# Signal peptidase I (Parcubacteria group): nanobody interface notes

Target, signal peptidase I: MFFPIARFVVDGKSMQPTFQEGEHLLINKLLYKIKKPQKGDIIVLRDPRDKQRLLLKRVFEIQKDKLEVISDNIDGNDSRTFGPVNIESVVGKVFFRY

Starting nanobody: EVQLVESGGGLVQPGGSLRLSCAASDYTGSTDNAGWYRQAPGKGREFVAAIFGESDIHYADSVKGRFTISRDNSKNTVYLQMNSLRAEDTAVYYCAAALRLRGLSYYWGQGTQVTVSS

Structures and binding effects on this page are computational predictions, not laboratory measurements.

## CDR3 and CDR2 across the strands

The starting design is the current lead, and the mutant to compare with it carries p.Leu104Ile. Leu104, in the binder's CDR3, packs against Phe60, Ile70 and Arg80 of the target. With p.Leu104Ile introduced, the predicted affinity of the binder for the target holds steady, and the lead stays as it is. Ile104 keeps Phe60 and Arg80 but exchanges Ile70 for Glu68, while the binder's Arg100 also packs on Glu61. The likely reason is that isoleucine and leucine are both greasy and nearly equal in size.

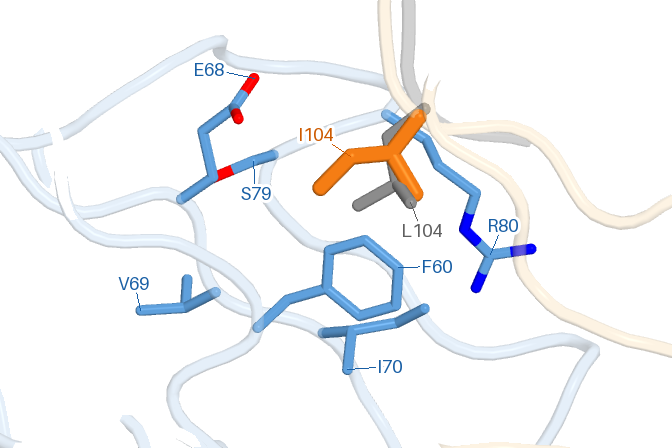
Close-up of p.Leu104Ile, with the old side chain in gray, the new one in orange and target residues, including Phe60, Ile70 and Arg80, in blue. Here and below, any dashes link polar atoms that lie close in one sampled model; a bond that most other predictions lack is treated as absent in the text.

The next mutant changes two CDR2 positions, p.Gly53Asn + p.Asp56Ile. In the lead, Gly53 only grazes Gly40 and Arg58 of the target, whereas Asp56 forms a salt bridge with Arg58. Mutation: p.Gly53Asn + p.Asp56Ile | predicted binding call: weakened relative to the current lead, which is kept. Asn53 now packs on Gly40, but Ile56 has little contact with Arg58. Elsewhere, binder His58 gains a hydrogen bond to Thr18, and Tyr106 loses its bond to the backbone of Ser71. An uncharged isoleucine cannot pair with arginine, which probably contributes, though the two mutations are not separated here.

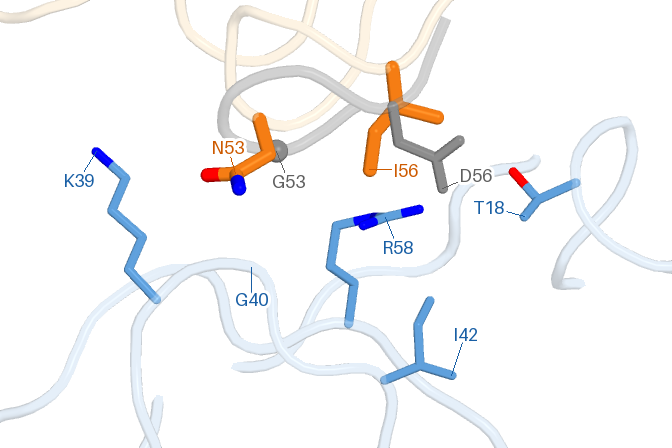
Close-up of p.Gly53Asn + p.Asp56Ile, with target residues Thr18, Lys39, Gly40, Ile42 and Arg58.

In CDR3, p.Ala98Val enlarges a small side chain that packs on the target's Phe60. Entry for p.Ala98Val; relative to the current lead, predicted binding persists unchanged, and the lead is not replaced. Val98 still packs on Phe60 and adds Ile70. The binder's Asp32 also comes against Phe60, while Arg100 no longer packs on Glu68. Valine is only slightly larger than alanine and equally nonpolar, so a small effect is plausible.

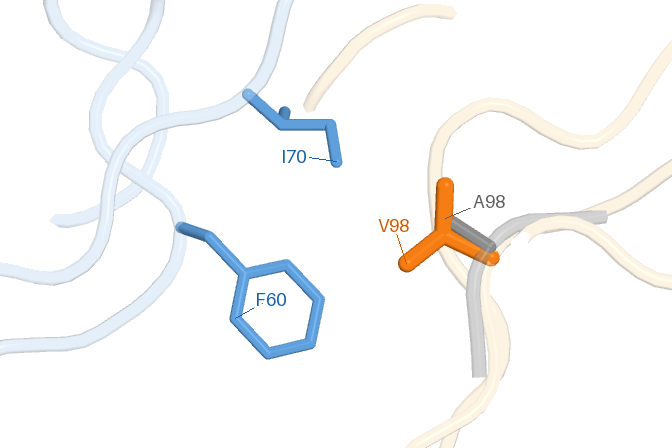
Close-up of p.Ala98Val, with target residues Phe60 and Ile70.

Further along CDR3, the mutant p.Tyr106Trp replaces one aromatic residue with another. Tyr106 packs on the target's Ile70, Ile74 and Arg80 and hydrogen-bonds to the backbone of Ser71. With p.Tyr106Trp introduced, the predicted affinity for the target stays level, and the starting design remains the lead. Trp106 keeps Ile74 and Arg80 but loses Ile70 and the bond to Ser71. Binder His58 gains a hydrogen bond to Thr18, and Asp56 sits close to the like-charged Asp72. The retained aromatic surface may compensate for the lost bond.

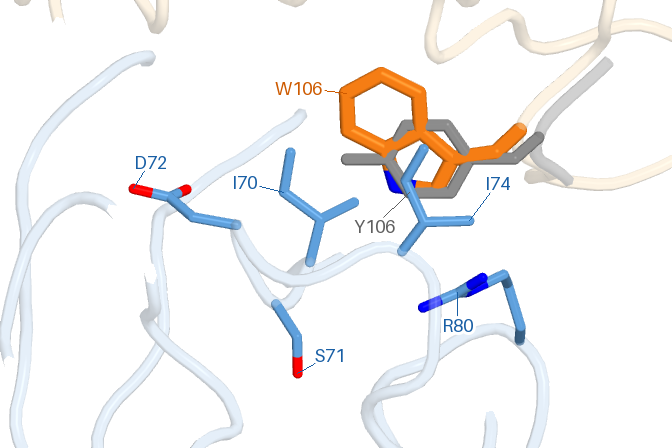
Close-up of p.Tyr106Trp, with target residues Ile70, Ser71, Asp72, Ile74 and Arg80.

## CDR1 beside Asp72, and the base of CDR3

Asn33, in the binder's CDR1, hydrogen-bonds to Asp72 of the target, and p.Asn33Trp puts a large aromatic ring in its place. Mutation: p.Asn33Trp | predicted binding call: weakened relative to the current lead, which carries on without it. Trp33 packs on Lys39, Gly40, Arg58 and Phe60, yet the bond to Asp72 is gone and the binder's Tyr37 no longer packs on Ile74. Tryptophan is much larger than asparagine, and its bulk may cost more than its new contacts return.

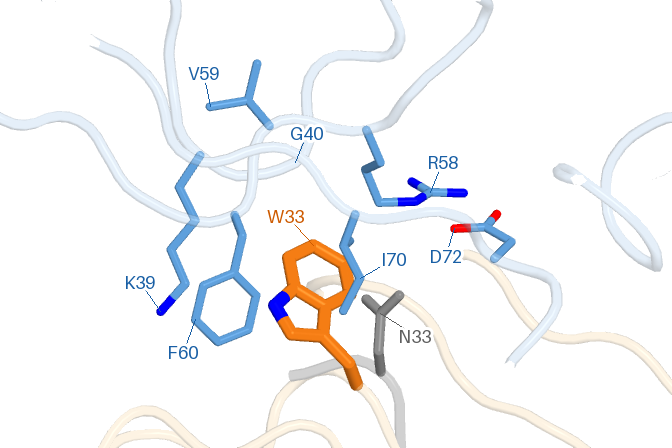
Close-up of p.Asn33Trp, with target residues including Lys39, Arg58, Phe60 and Asp72.

The mutant p.Asn33His tests a smaller ring at the same position, again replacing the asparagine that bonds to Asp72. Entry for p.Asn33His; relative to the current lead, predicted binding shows no real change, and Asn33 is retained. His33 packs on Phe60, Ile70 and Asp72. Binder His58 gains a hydrogen bond to Thr18, while Tyr106 loses its bond to the backbone of Ser71. Histidine is polar and far less bulky than tryptophan, which may be why it is tolerated.

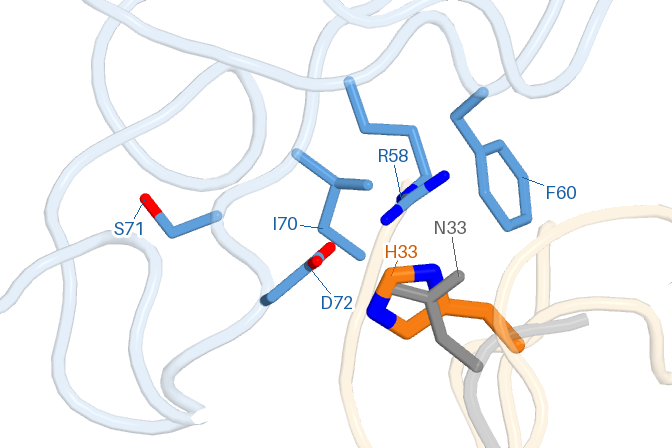
Close-up of p.Asn33His, with target residues Arg58, Phe60, Ile70, Ser71 and Asp72.

Back at the base of CDR3, p.Ala98Thr adds a small polar side chain where Ala98 packs on Phe60. With p.Ala98Thr introduced, the predicted affinity of the binder for the target is about the same, so the lead does not move. Thr98 keeps Phe60. Around it, the binder's Arg100 loses its packing and salt bridge with Glu68 and lies near the like-charged Lys39, and Tyr106 loses its bond to Ser71. Asp32 and Leu104 gain packing on Phe60 and Glu68, respectively. The contacts do not clearly explain why losses of this kind leave the prediction level.

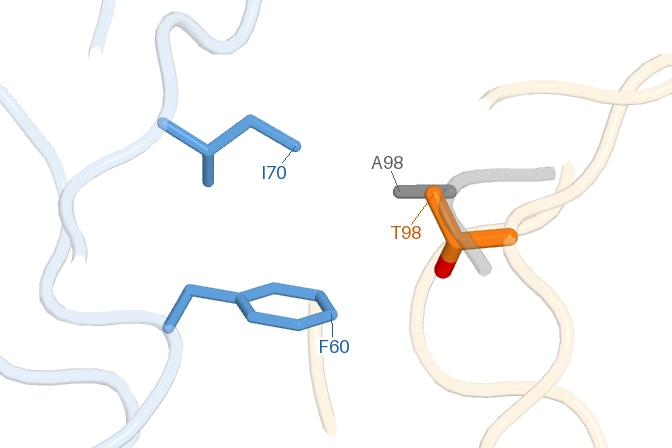
Close-up of p.Ala98Thr, with target residues Phe60 and Ile70.

The double mutant p.Asn33Lys + p.Gly53Arg places a basic residue in both CDR1 and CDR2. It replaces the Asn33 bond to Asp72 and the slight contact of Gly53 with Gly40 and Arg58. Mutation: p.Asn33Lys + p.Gly53Arg | predicted binding call: strongly weakened relative to the current lead, which is retained. The model does not settle on a dependable placement for this mutant, so there are no new contacts to interpret. Two extra positive charges near the target's Lys39 and Arg58 could be repelled, but the pair leaves each mutation's share unknown.

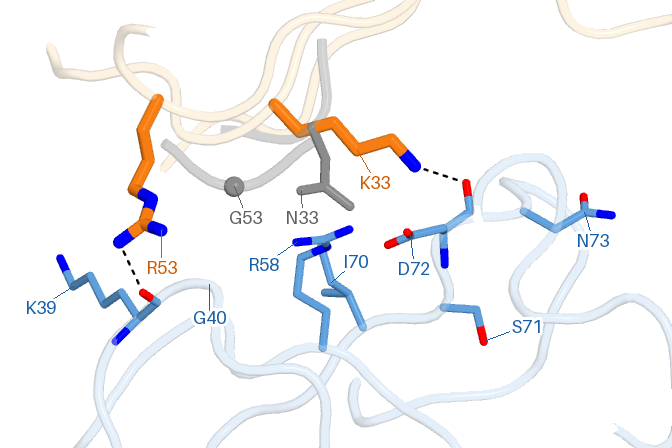
Close-up of p.Asn33Lys + p.Gly53Arg, with target residues including Lys39, Gly40, Arg58 and Asp72.

## CDR2 near Pro17 and Arg58, with the far end of CDR3

The mutant p.Asp56Trp + p.Tyr106Trp alters both loops. Asp56 supplies the salt bridge to Arg58, and Tyr106 packs on Ile70, Ile74 and Arg80 and bonds to the backbone of Ser71. Entry for p.Asp56Trp + p.Tyr106Trp; relative to the current lead, predicted binding deteriorates, and neither mutation is carried forward. Trp56 packs on Thr18, Phe19, Ile42 and Arg58, while Trp106 keeps only Ile70 and Ile74. Binder His58 gains a hydrogen bond to Thr18. Since p.Tyr106Trp alone leaves the prediction level, the lost charge pair at position 56 is the likelier cause, although an effect of the combination remains possible.

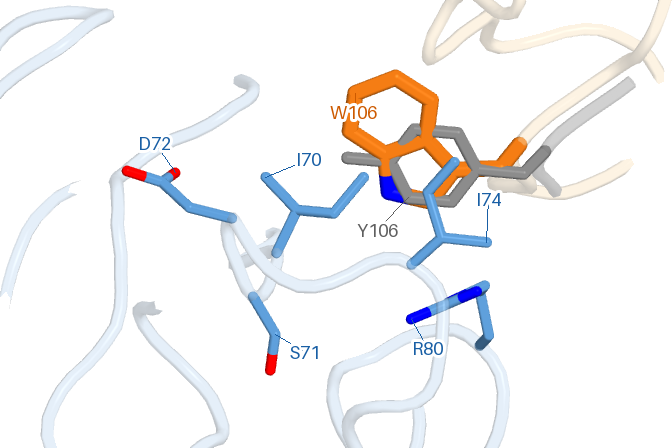
Close-up of p.Tyr106Trp from the double mutant, with target residues Ile70, Ser71, Asp72, Ile74 and Arg80.

Phe52, in the binder's CDR2, packs on Pro17, Arg58 and Asp72, and p.Phe52Lys exchanges its ring for a charged chain. With p.Phe52Lys introduced, the predicted affinity of the binder for the target falls, and the lead keeps Phe52. Lys52 packs on Asp72 and hydrogen-bonds to its backbone, but Pro17 and Arg58 are lost and the whole pose shifts. Lysine lacks the broad nonpolar surface of phenylalanine, a probable reason for the loss.

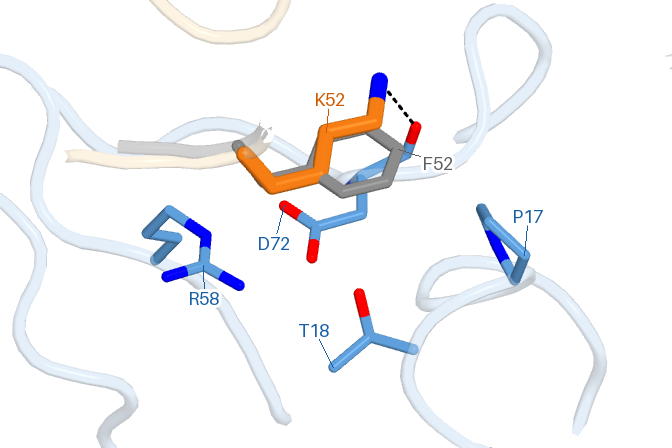
Close-up of p.Phe52Lys, with target residues Pro17, Thr18, Arg58 and Asp72.

In p.Leu104Trp + p.Tyr106Lys, two CDR3 neighbors change together. Leu104 packs on Phe60, Ile70 and Arg80; Tyr106 packs on Ile70, Ile74 and Arg80 and bonds to the backbone of Ser71. Mutation: p.Leu104Trp + p.Tyr106Lys | predicted binding call: weakened relative to the current lead, which stands. Trp104 keeps its predecessor's contacts and adds Asp78. Lys106 keeps Ile70, Ile74 and the Ser71 bond but brings its positive charge close to Arg80. Elsewhere, binder Asp32 packs on Lys39 and Arg100 stops packing on Glu68. Repulsion between Lys106 and Arg80 is a reasonable suspect, though the pair does not isolate it.

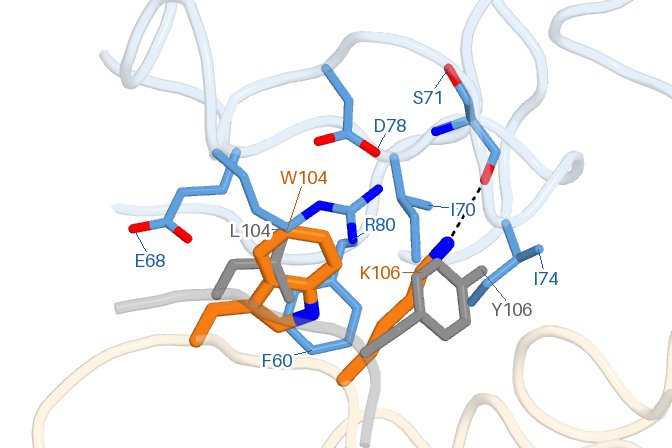
Close-up of p.Leu104Trp + p.Tyr106Lys, with target residues including Phe60, Ile70, Asp78 and Arg80.

His58, at the edge of CDR2, packs on the target's Pro17 and Thr18, and p.His58Gln replaces it with an uncharged polar chain. Entry for p.His58Gln; relative to the current lead, predicted binding improves, and this mutant becomes the new lead. Gln58 packs on the same two residues, Pro17 and Thr18. The listed contacts therefore do not explain the gain.

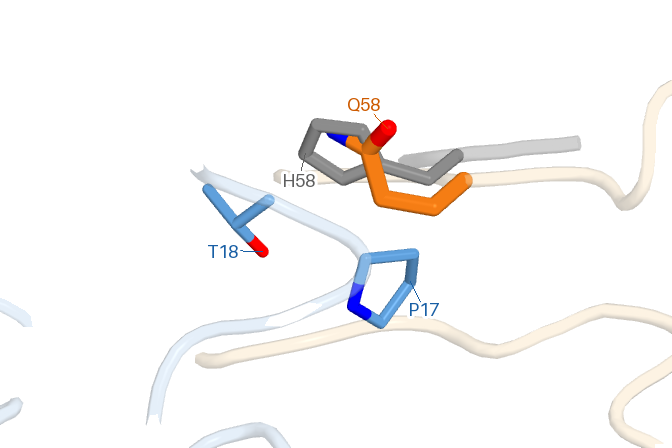
Close-up of p.His58Gln, with target residues Pro17 and Thr18.

## CDR1 again, then the acidic strand under CDR3

From here mutants are built on the lead with Gln58, in which Asn33 has only light contact with Arg58, Ile70, Ser71 and Asp72. The mutation p.Asn33Arg brings a long, positively charged chain to this spot. With p.Asn33Arg introduced, the predicted affinity for the target drops, and the lead keeps Asn33. Arg33 packs on Asp72 and hydrogen-bonds to its backbone, and the binder's Arg45 gains a salt bridge with Asp75. Against this, Ser30 loses its bond to Lys39 and Tyr106 its bond to Ser71. Extra positive charge near Arg58 may add to the cost.

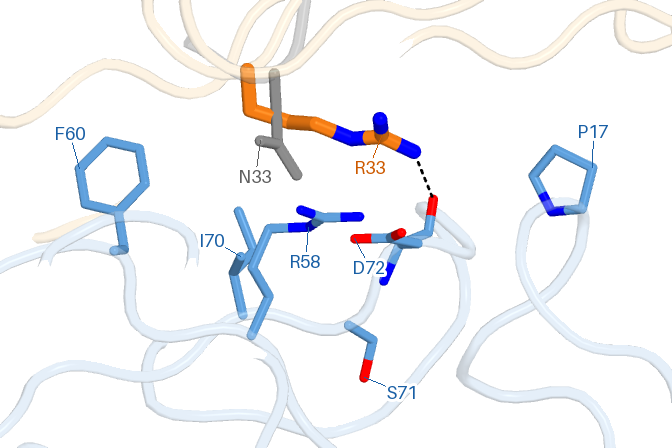
Close-up of p.Asn33Arg, with target residues including Arg58, Ile70, Ser71 and Asp72.

The mutant p.Asn33Val + p.Tyr106Phe removes a polar group from each of two loops. Asn33 has the light contacts just described, while Tyr106 packs on Ile70, Ile74 and Arg80 and bonds to the backbone of Ser71. Mutation: p.Asn33Val + p.Tyr106Phe | predicted binding call: strongly weakened relative to the current lead, which is unchanged. No reliable pose emerges, so the new contacts cannot be read. Lost polarity may matter, but the pair does not show where, and Trp106 tolerates losing the Ser71 bond.

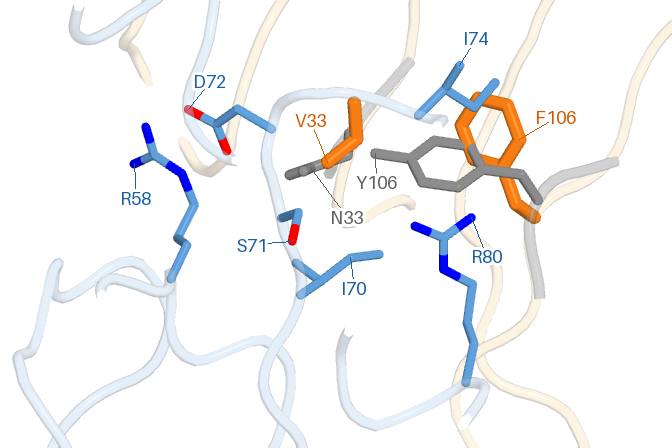
Close-up of p.Asn33Val + p.Tyr106Phe, laid onto the earlier design's pose, with target residues including Arg58, Ser71, Asp72 and Arg80.

In the middle of CDR3, p.Leu99Tyr + p.Arg100Tyr introduces two neighboring tyrosines. Leu99 has no steady contact with the target, whereas Arg100 packs on Phe60 and Glu68 and forms salt bridges with Glu61 and Glu68. Entry for p.Leu99Tyr + p.Arg100Tyr; relative to the current lead, predicted binding improves, and both mutations enter the new lead. Tyr99 merely brushes Phe60. Tyr100 packs on Phe60, Glu61, Gln63 and Glu68 and hydrogen-bonds to Gln63. Binder Asn33 now packs on Phe60 and Ile70, and Leu104 reaches Ser79, although Asp32 loses its salt bridge with Lys39, and Ser30 and Tyr106 lose hydrogen bonds. Tyrosine's mix of aromatic surface and polarity plausibly suits this patch, but the two mutations share the credit.

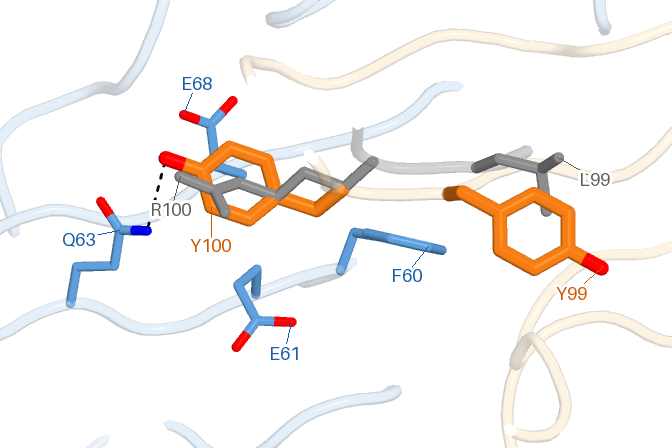
Close-up of p.Leu99Tyr + p.Arg100Tyr, with target residues Phe60, Glu61, Gln63 and Glu68.

## CDR2 at Pro17

On this lead, p.Phe52Val trims the CDR2 ring that packs on Pro17, Arg58 and Asp72. With p.Phe52Val introduced, the predicted affinity of the binder for the target falls sharply, and Phe52 stays in the lead. Val52 packs only on Asp72, and the binder's Leu104 loses Ser79. Valine is probably too small to replace the surface that phenylalanine offers to Pro17 and Arg58.

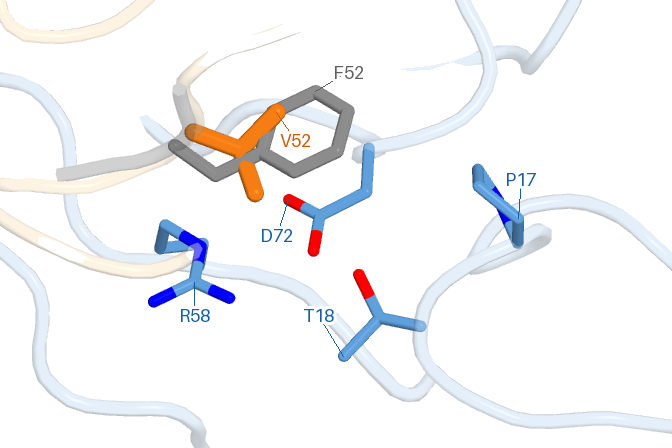
Close-up of p.Phe52Val, with target residues Pro17, Thr18, Arg58 and Asp72.

## The assembled interface

The best design overall carries p.His58Gln + p.Leu99Tyr + p.Arg100Tyr, and its predicted binding is far better than that of the starting nanobody.

Final nanobody: EVQLVESGGGLVQPGGSLRLSCAASDYTGSTDNAGWYRQAPGKGREFVAAIFGESDIQYADSVKGRFTISRDNSKNTVYLQMNSLRAEDTAVYYCAAAYYLRGLSYYWGQGTQVTVSS

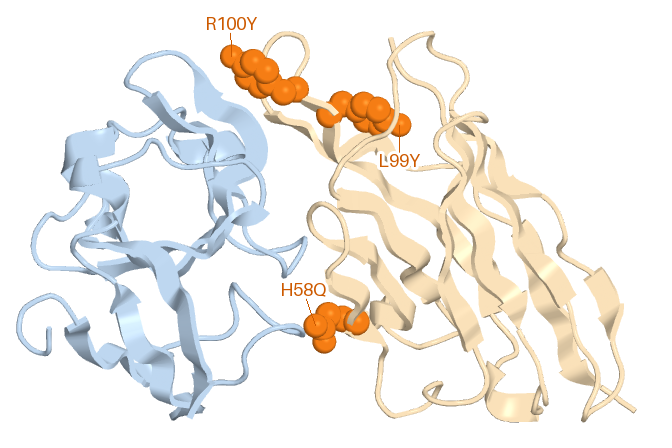
The whole final complex, with the target in pale blue, the binder in pale orange and the side chains that differ from the start as orange spheres.

## What this target wants from a binder

The predictions favor a broad aromatic residue at binder position 52, where Phe52 covers Pro17 and Arg58; both lysine and valine are worse there. Position 56 appears to need a negative charge to pair with Arg58, although both replacements were made alongside another mutation. Next to them, glutamine is preferred to histidine at 58, for reasons the contacts do not show.

In CDR3, Tyr100 suits the patch formed by Phe60, Glu61, Gln63 and Glu68, with the caveat that it arrived together with Tyr99. Position 98 accepts alanine, valine or threonine against Phe60, and 104 accepts leucine or isoleucine. Position 106 favors tyrosine or tryptophan beside Ile74; lysine and phenylalanine appear only in pairs that weaken the prediction.

At position 33, asparagine or histidine serves well, while tryptophan and arginine are worse. The things to avoid are bulk at 33, loss of the ring at 52 and, more tentatively, added positive charge near Lys39, Arg58 and Arg80.